Changes to a minibinder against a mycobacterial ferredoxin-type protein

The target was the 2Fe-2S ferredoxin-type domain-containing protein from Mycobacterium avium complex.

Target sequence: MRVEPSGIELDAKEGETVMAAALRLGYRWPTLCGGEAACAVCRMEVVSGEVQLGPKDDDEQETLDGATGRPRGEQVRLACQARVYGDVVVTKKGVKPAAN

Starting binder: SIEREIKRITHIAILLAKEIKRRLREKGGSKKDEEMIKFLNKQLDKLIESVEDEDYERALEIIEEIIERIIKFL

This is the structural model for those sequences.
């Protein structure tokens, strides 16, 4: 999968979340809740390959609706909840190599 | 660290704003309530962007605006 605008490519394992793949591969993904779907800071916009992501459940949708001001109808997912099964392109600002 | 504490405060502010929006939506939409929801929506998006940018000084400014507006709303 690919993250824009950075151009970072993540070779995610089947069924791995976007954020878990990023962390495993030595990147950091913006988050405050550490993947508990309680905040929306890890939110990302899906550019292509949405069908390759696992389904959005009610908890993910509730957090997106409550913790953001973005209009309904955008292809927005929580990177900590969205599981990857194939090729996906997403937009997320602030994804970068972990500091060392 | 100071960064870690700012992140905790930012997370709390997001949860507070989310709960206020939830309660205002349940109450039914007076014009005052709708204006408060619009304000919180705008501030939540700015707050998330400030964390993405690692601009924690800006995050604190946004949190102050949220708190001040909530106090005036009560």

All structures and effects on binding below were computed, and none was tested experimentally.

Trial 1. The binder was altered by changing isoleucine 2 to methionine, which tightened its predicted grip. Neither side chain, at the start of helix 1, steadily touched the target. Elsewhere, binder Ile14 picked up target Ala67 and binder Ile48 picked up target Thr68, so any benefit was presumably indirect. This became the current lead.

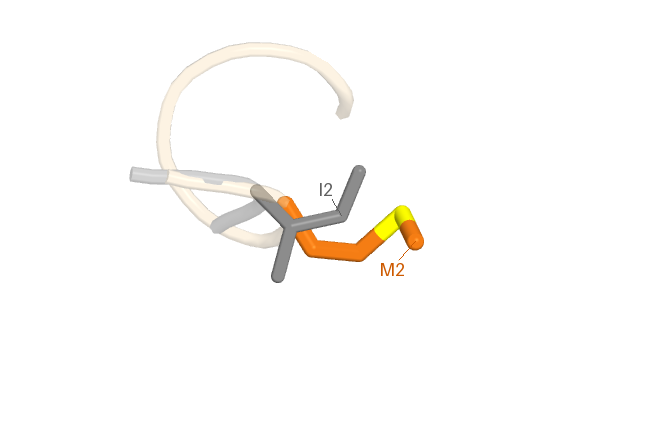
Isoleucine 2 to methionine, with no target residue close enough to draw; close-ups show old side chains in gray, new ones in orange and target residues in blue. Here and below, any dashes link polar atoms that lie close in one sampled model; some don't hold up in repeat predictions, and the text doesn't count them.

Trial 2. For the variant with isoleucine 14 to arginine, leucine 44 to phenylalanine and glutamate 49 to histidine, predicted affinity fell sharply. No reliable pose emerged. Ile14 and Leu44, on opposite helices, had both packed against target Ala67, where added charge or bulk may have fitted poorly.

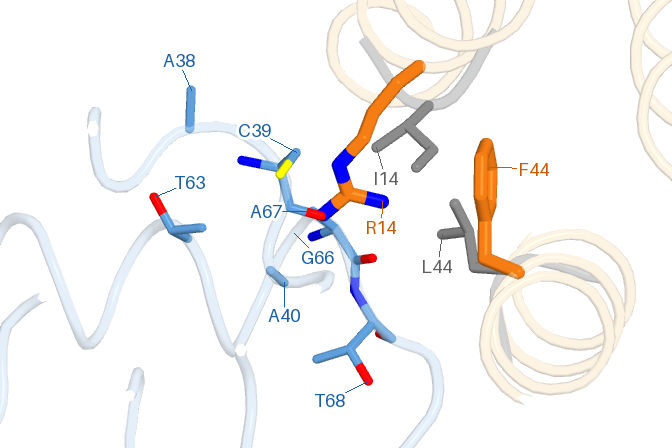
Isoleucine 14 to arginine and leucine 44 to phenylalanine, overlaid on the earlier pose near target Cys39, Ala67 and Thr68.

Trial 3. Our model estimated that leucine 16 to isoleucine, lysine 18 to methionine and leucine 44 to isoleucine together left binding about the same. Met18 added target Thr63 to the existing Gly66 contact, while Ile44 kept target Ala67 but lost Thr68. Position 16 had no steady contact, and binder Ile14 and Lys21 lost some of theirs. Gains and losses may have cancelled, and the current lead stayed.

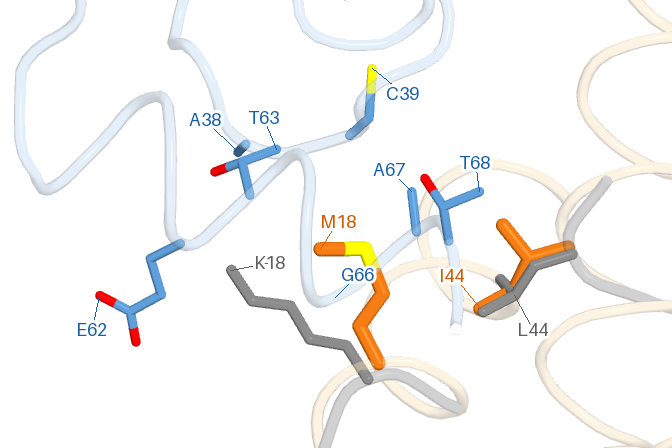
Lysine 18 to methionine and leucine 44 to isoleucine, near target Thr63, Gly66, Ala67 and Thr68.

Trial 4. The isoleucine 14 to tryptophan mutant was predicted to be strongly affinity-reducing. The ring kept target Cys39 and Ala67 and added Ala40, but binder Leu44 lost target Ala67, and binder Lys21 lost contacts with target Asp65 and Gly66. The extra bulk probably pushed its neighbors out of place.

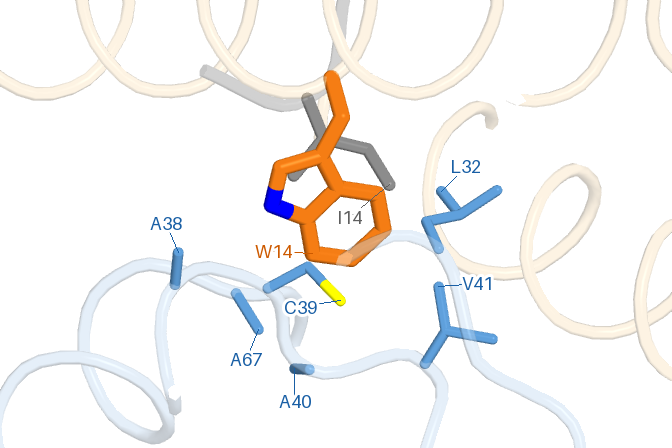
Isoleucine 14 to tryptophan, near target Cys39, Ala40 and Ala67.

Trial 5. Changing lysine 21 to serine was a predicted step back from the current lead. From helix 1, the lysine had hydrogen-bonded to the backbone of target Asp65, Gly66 and Thr68. Serine made no steady contact, likely being too short to reach this helix end, where exposed carbonyls suit a positive charge.

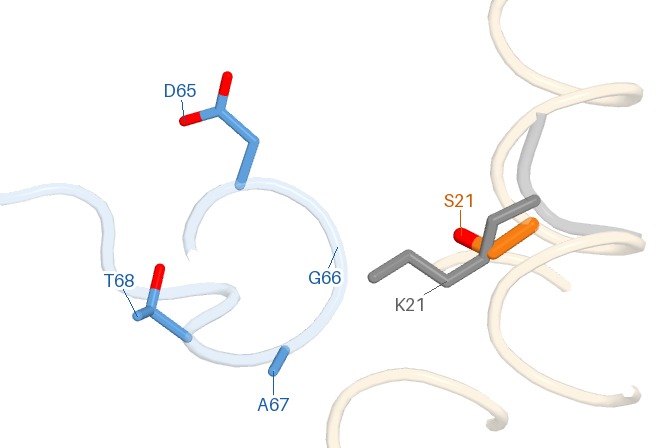
Lysine 21 to serine, near target Asp65, Gly66 and Thr68.

Trial 6. The binder received lysine 21 to leucine, leucine 44 to valine, aspartate 45 to histidine and glutamate 52 to glutamine. Its predicted grip loosened greatly, and it could not be placed with confidence. The changes removed Lys21's hydrogen-bonding group and the charges pairing Asp45 with target Arg43 and Glu52 with target Lys92. Any of these losses could have mattered.

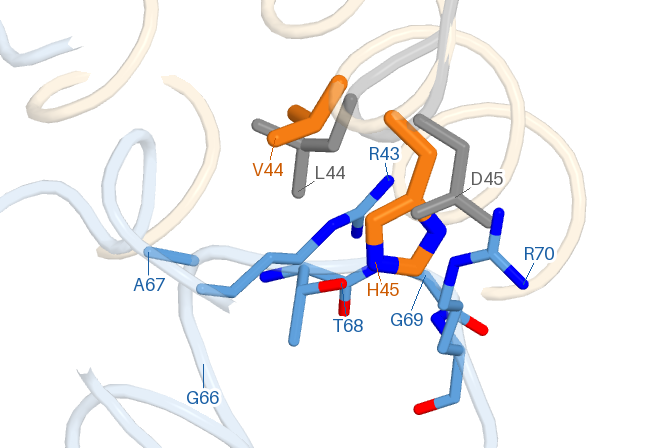
Aspartate 45 to histidine and leucine 44 to valine, overlaid on the earlier pose near target Arg43, Ala67 and Thr68.

Trial 7. With lysine 7 to arginine, asparagine 41 to threonine, leucine 44 to alanine and isoleucine 48 to arginine, predicted affinity dropped steeply. The pose was uncertain. Ile48, in helix 2, had rested on target Ala40, Val41, Arg43 and Thr68, so arginine there plausibly brought like charges together, while Ala44 offered less packing surface.

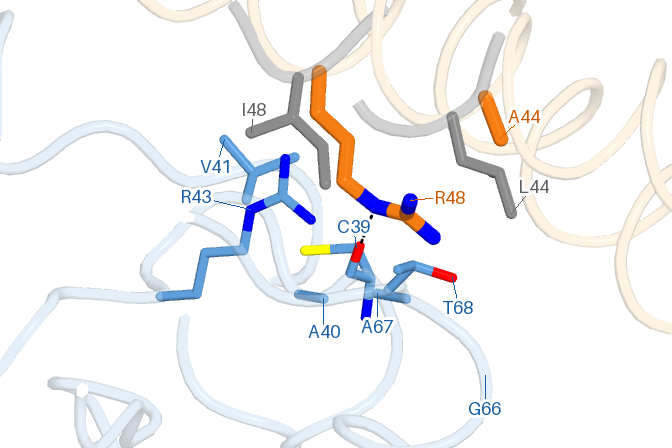
Isoleucine 48 to arginine and leucine 44 to alanine, near target Val41, Arg43 and Ala67.

Trial 8. Our model estimated that lysine 7 to arginine, lysine 18 to histidine, isoleucine 48 to valine and glutamate 49 to phenylalanine greatly diminished binding. No dependable pose was found. Valine may have underfilled Ile48's site, but the four effects could not be separated.

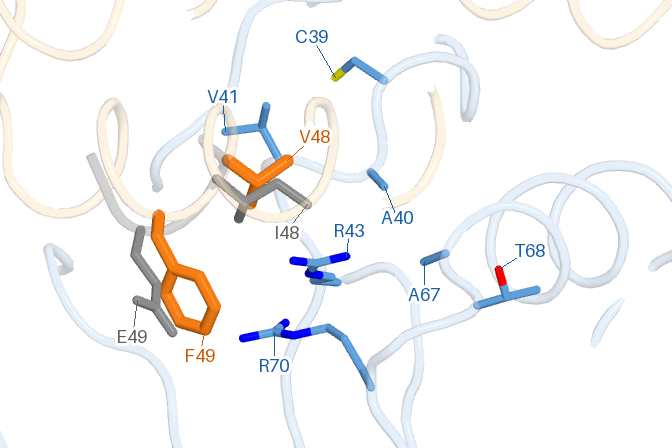
Isoleucine 48 to valine and glutamate 49 to phenylalanine, near target Ala40, Val41 and Arg43.

Trial 9. The mutant combining lysine 7 to tryptophan, threonine 10 to methionine and lysine 18 to serine was predicted to be roughly affinity-neutral. Trp7 and Met10 still lay against target Leu32, suggesting a tolerant spot. Ser18 gained a hydrogen bond to the backbone of target Gly66, while binder Asp53 lost its salt bridge to target Lys93. The changes were not kept.

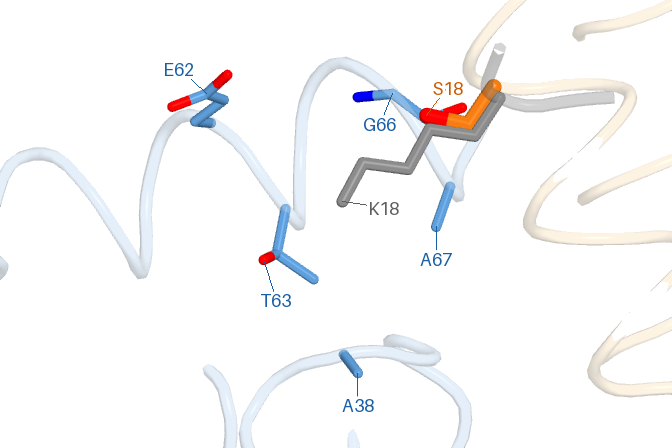
Lysine 18 to serine, near target Thr63, Gly66 and Ala67.

Trial 10. Lysine 7 to glutamate, threonine 10 to valine and asparagine 41 to serine fell behind the current lead in predicted binding. Positions 7 and 10 held on to target Leu32. Asn41 had packed against target Gly69, but the shorter serine only grazed residues 67 to 69, and binder Asp45 also lost its packing on that glycine. A looser fit along this loop may have contributed.

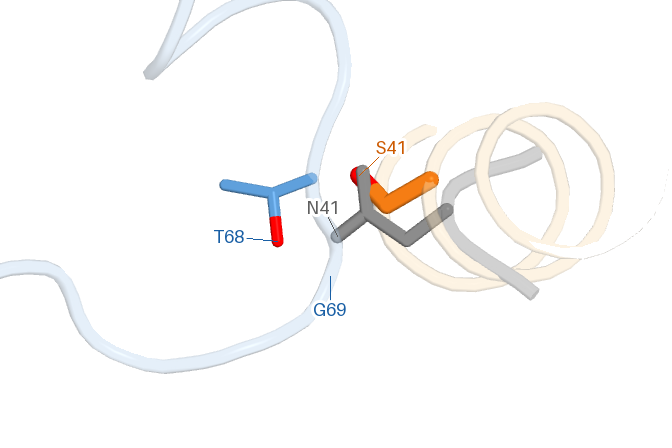
Asparagine 41 to serine, near target Thr68 and Gly69.

Trial 11. The binder was altered by lysine 7 to valine, glutamate 49 to serine and glutamate 52 to phenylalanine. Its predicted hold weakened drastically, leaving no trustworthy pose. Glu52 had lain against target Pro30, Lys92 and Lys93, and phenylalanine could not replace its salt bridge to Lys92, a possible cause.

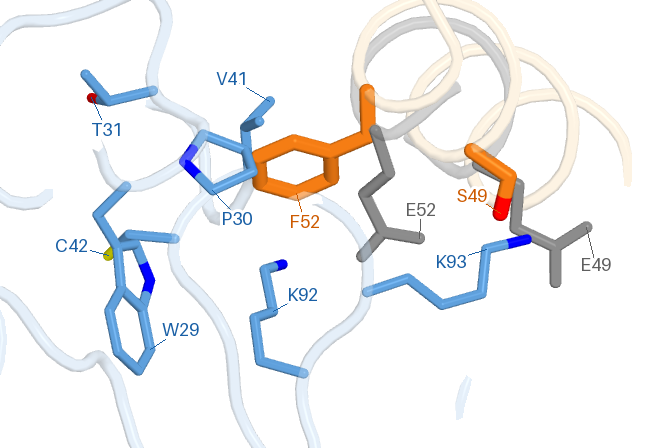
Glutamate 52 to phenylalanine and glutamate 49 to serine, overlaid on the earlier pose near target Pro30, Lys92 and Lys93.

Trial 12. For the isoleucine 14 to aspartate variant, predicted affinity declined severely. The model could not settle on a pose. A carboxylate beside target Cys39 and Ala67 would presumably shed water without finding a countercharge. Together with the tryptophan result, this suggested a site for a medium-sized hydrophobic side chain.

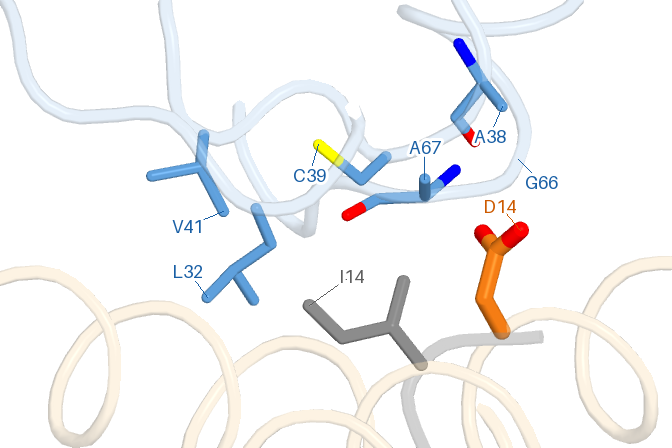
Isoleucine 14 to aspartate, overlaid on the earlier pose near target Cys39, Val41 and Ala67.

Trial 13. Our model estimated that histidine 11 to arginine, isoleucine 14 to phenylalanine, aspartate 45 to glutamate and aspartate 53 to asparagine cut binding substantially. Arg11 lost target Cys33, and Phe14 lost target Ala67. Glu45 kept the salt bridge to target Arg43 but not the hydrogen bonds to Thr68 and Gly69, hinting that length mattered as well as charge. Asn53 traded a salt bridge with target Lys93 for a hydrogen bond.

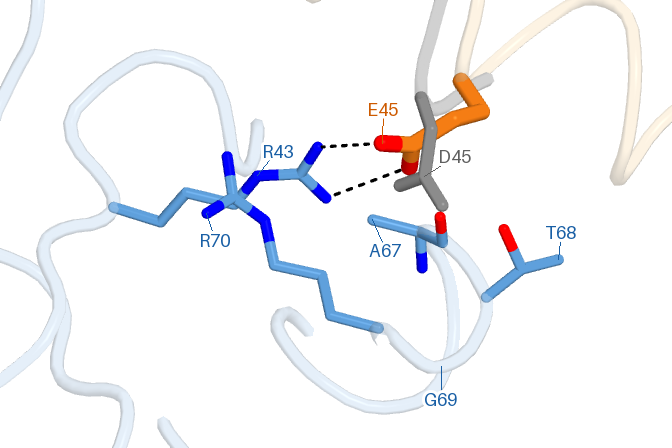
Aspartate 45 to glutamate, near target Arg43, Thr68 and Gly69.

Trial 14. The mutant with lysine 7 to glutamine, histidine 11 to leucine and lysine 18 to methionine was predicted to be affinity-enhancing. Gln7 stayed on target Leu32. Leu11 added target Cys39 to Leu32 and Cys33, Met18 spread from target Gly66 to Thr63 and Ala67, and binder Leu15 reached target Ala38. Broader nonpolar packing along helix 1 apparently outweighed contacts lost by Ile14 and Lys21. This became the current lead.

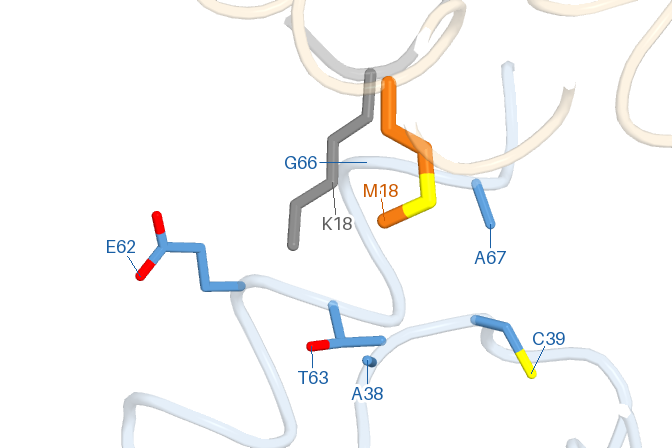
Lysine 18 to methionine, near target Thr63, Gly66 and Ala67.

Trial 15. Threonine 10 to valine, leucine 11 to valine, isoleucine 48 to phenylalanine and glutamate 52 to isoleucine gave a predicted regression from the current lead. Val10 and Val11 touched only target Leu32, so position 11 lost both cysteines. Phe48 added target Ala40 and Ala67, but binder Asp45 lost its salt bridge to target Arg43, and Ile52 could not form one with target Lys92. The ring's extra packing evidently did not compensate.

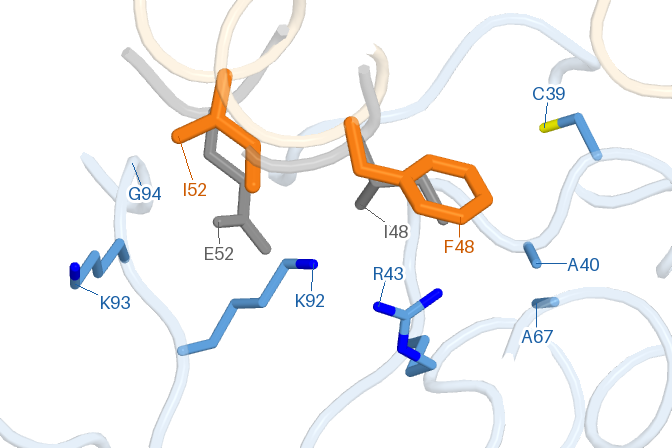
Isoleucine 48 to phenylalanine and glutamate 52 to isoleucine, near target Ala40, Arg43, Lys92 and Lys93.

Trial 16. The binder was given glutamine 7 to glutamate, asparagine 41 to serine, leucine 44 to isoleucine and valine 51 to isoleucine. Its predicted grip tightened. Glu7 and Ile44 kept target Leu32 and Ala67, respectively. Ser41 hydrogen-bonded to the backbone of target Thr68, and Ile51 retained target Leu32 and Val41 while its own backbone bonded to target Arg28. Those bonds may have helped, though Glu7 and Ser41 had also appeared in the setback of trial 10, so context seemed to matter. This became the current lead.

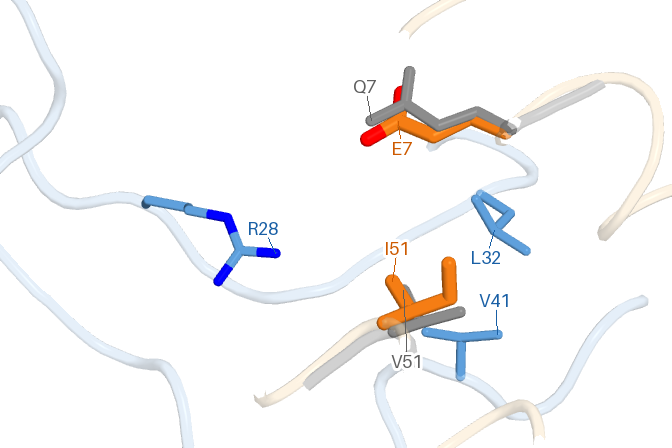
Valine 51 to isoleucine and glutamine 7 to glutamate, near target Arg28, Leu32 and Val41.

Trial 17. For the variant with glutamate 7 to arginine, leucine 11 to isoleucine and glutamate 54 to aspartate, predicted affinity declined. Arg7 gained a hydrogen bond to the backbone of target Thr31, but Ile11 lost target Cys39, perhaps because it branches closer to the helix. In the binder's loop, Asp54 kept the salt bridges to target Arg28 and Lys96 but stopped packing against Arg28.

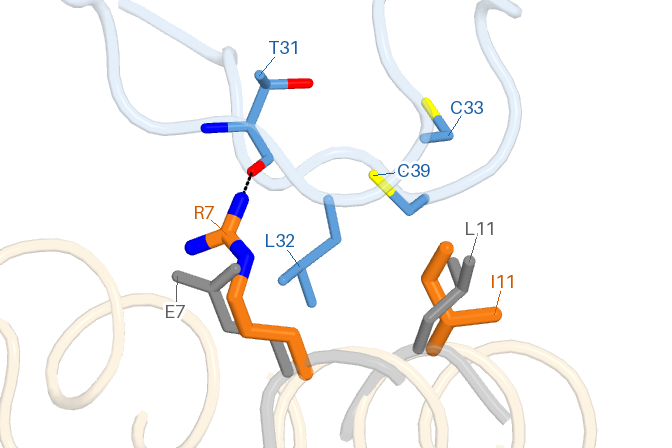
Leucine 11 to isoleucine and glutamate 7 to arginine, near target Thr31, Leu32, Cys33 and Cys39.

Trial 18. Our model estimated that arginine 25 to lysine, isoleucine 44 to tyrosine and glutamate 54 to aspartate greatly weakened binding. Position 25 remained marginal, and Asp54 again lost packing on target Arg28. Tyr44 hydrogen-bonded to the backbone of target Cys39, but binder Leu11 lost that cysteine and binder Ile48 lost target Ala40, suggesting crowding.

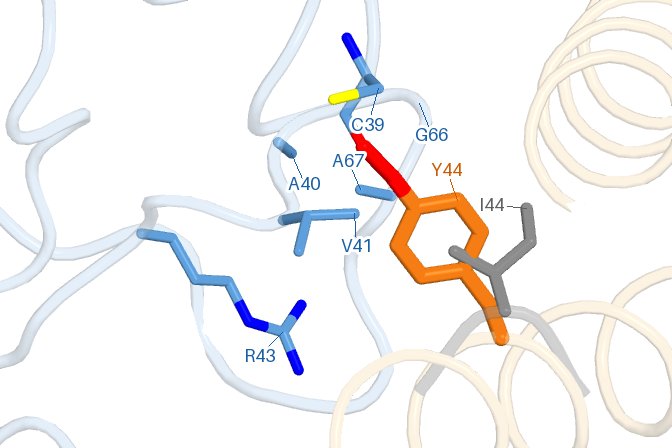
Isoleucine 44 to tyrosine, near target Cys39, Ala40 and Ala67.

The best design came from trial 16 and also carried the changes retained from trials 1 and 14. It had a confidently modeled interface and was predicted to bind far better than the start.

Final binder: SMEREIERITLIAILLAMEIKRRLREKGGSKKDEEMIKFLSKQIDKLIESIEDEDYERALEIIEEIIERIIKFL

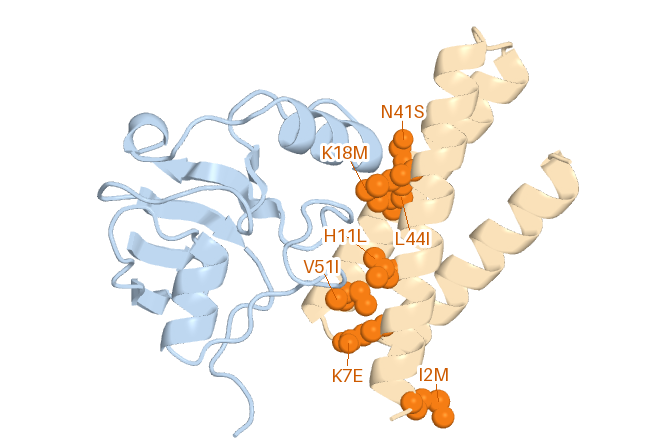
The final complex, with the target in pale blue, the binder in pale orange and side chains differing from the start as orange spheres.

Overall, the predictions favored medium-sized hydrophobic side chains at the center of the interface. On helix 1, these were Leu11 against target Leu32, Cys33 and Cys39, Ile14 against target Cys39, and Met18 over target Gly66 and Ala67. On helix 2, they were leucine or isoleucine at 44 against target Ala67, with Ile48 and Ile51 around target Val41.

Around that center, they favored Lys21 reaching the target backbone at Gly66, and acids facing the target's basic residues: Asp45 for Arg43, Glu52 for Lys92, and Glu54 for Arg28 and Lys96. Position 7 accepted varied side chains, and Ser41 depended on its context.

The clearest things to avoid were a large ring or an acid at 14 and shortening Lys21 to serine. Aromatics at 44 or 48, valine or isoleucine at 11, and removing the acids at 45 or 52 also fared poorly in the predictions, though they were only tried alongside other changes.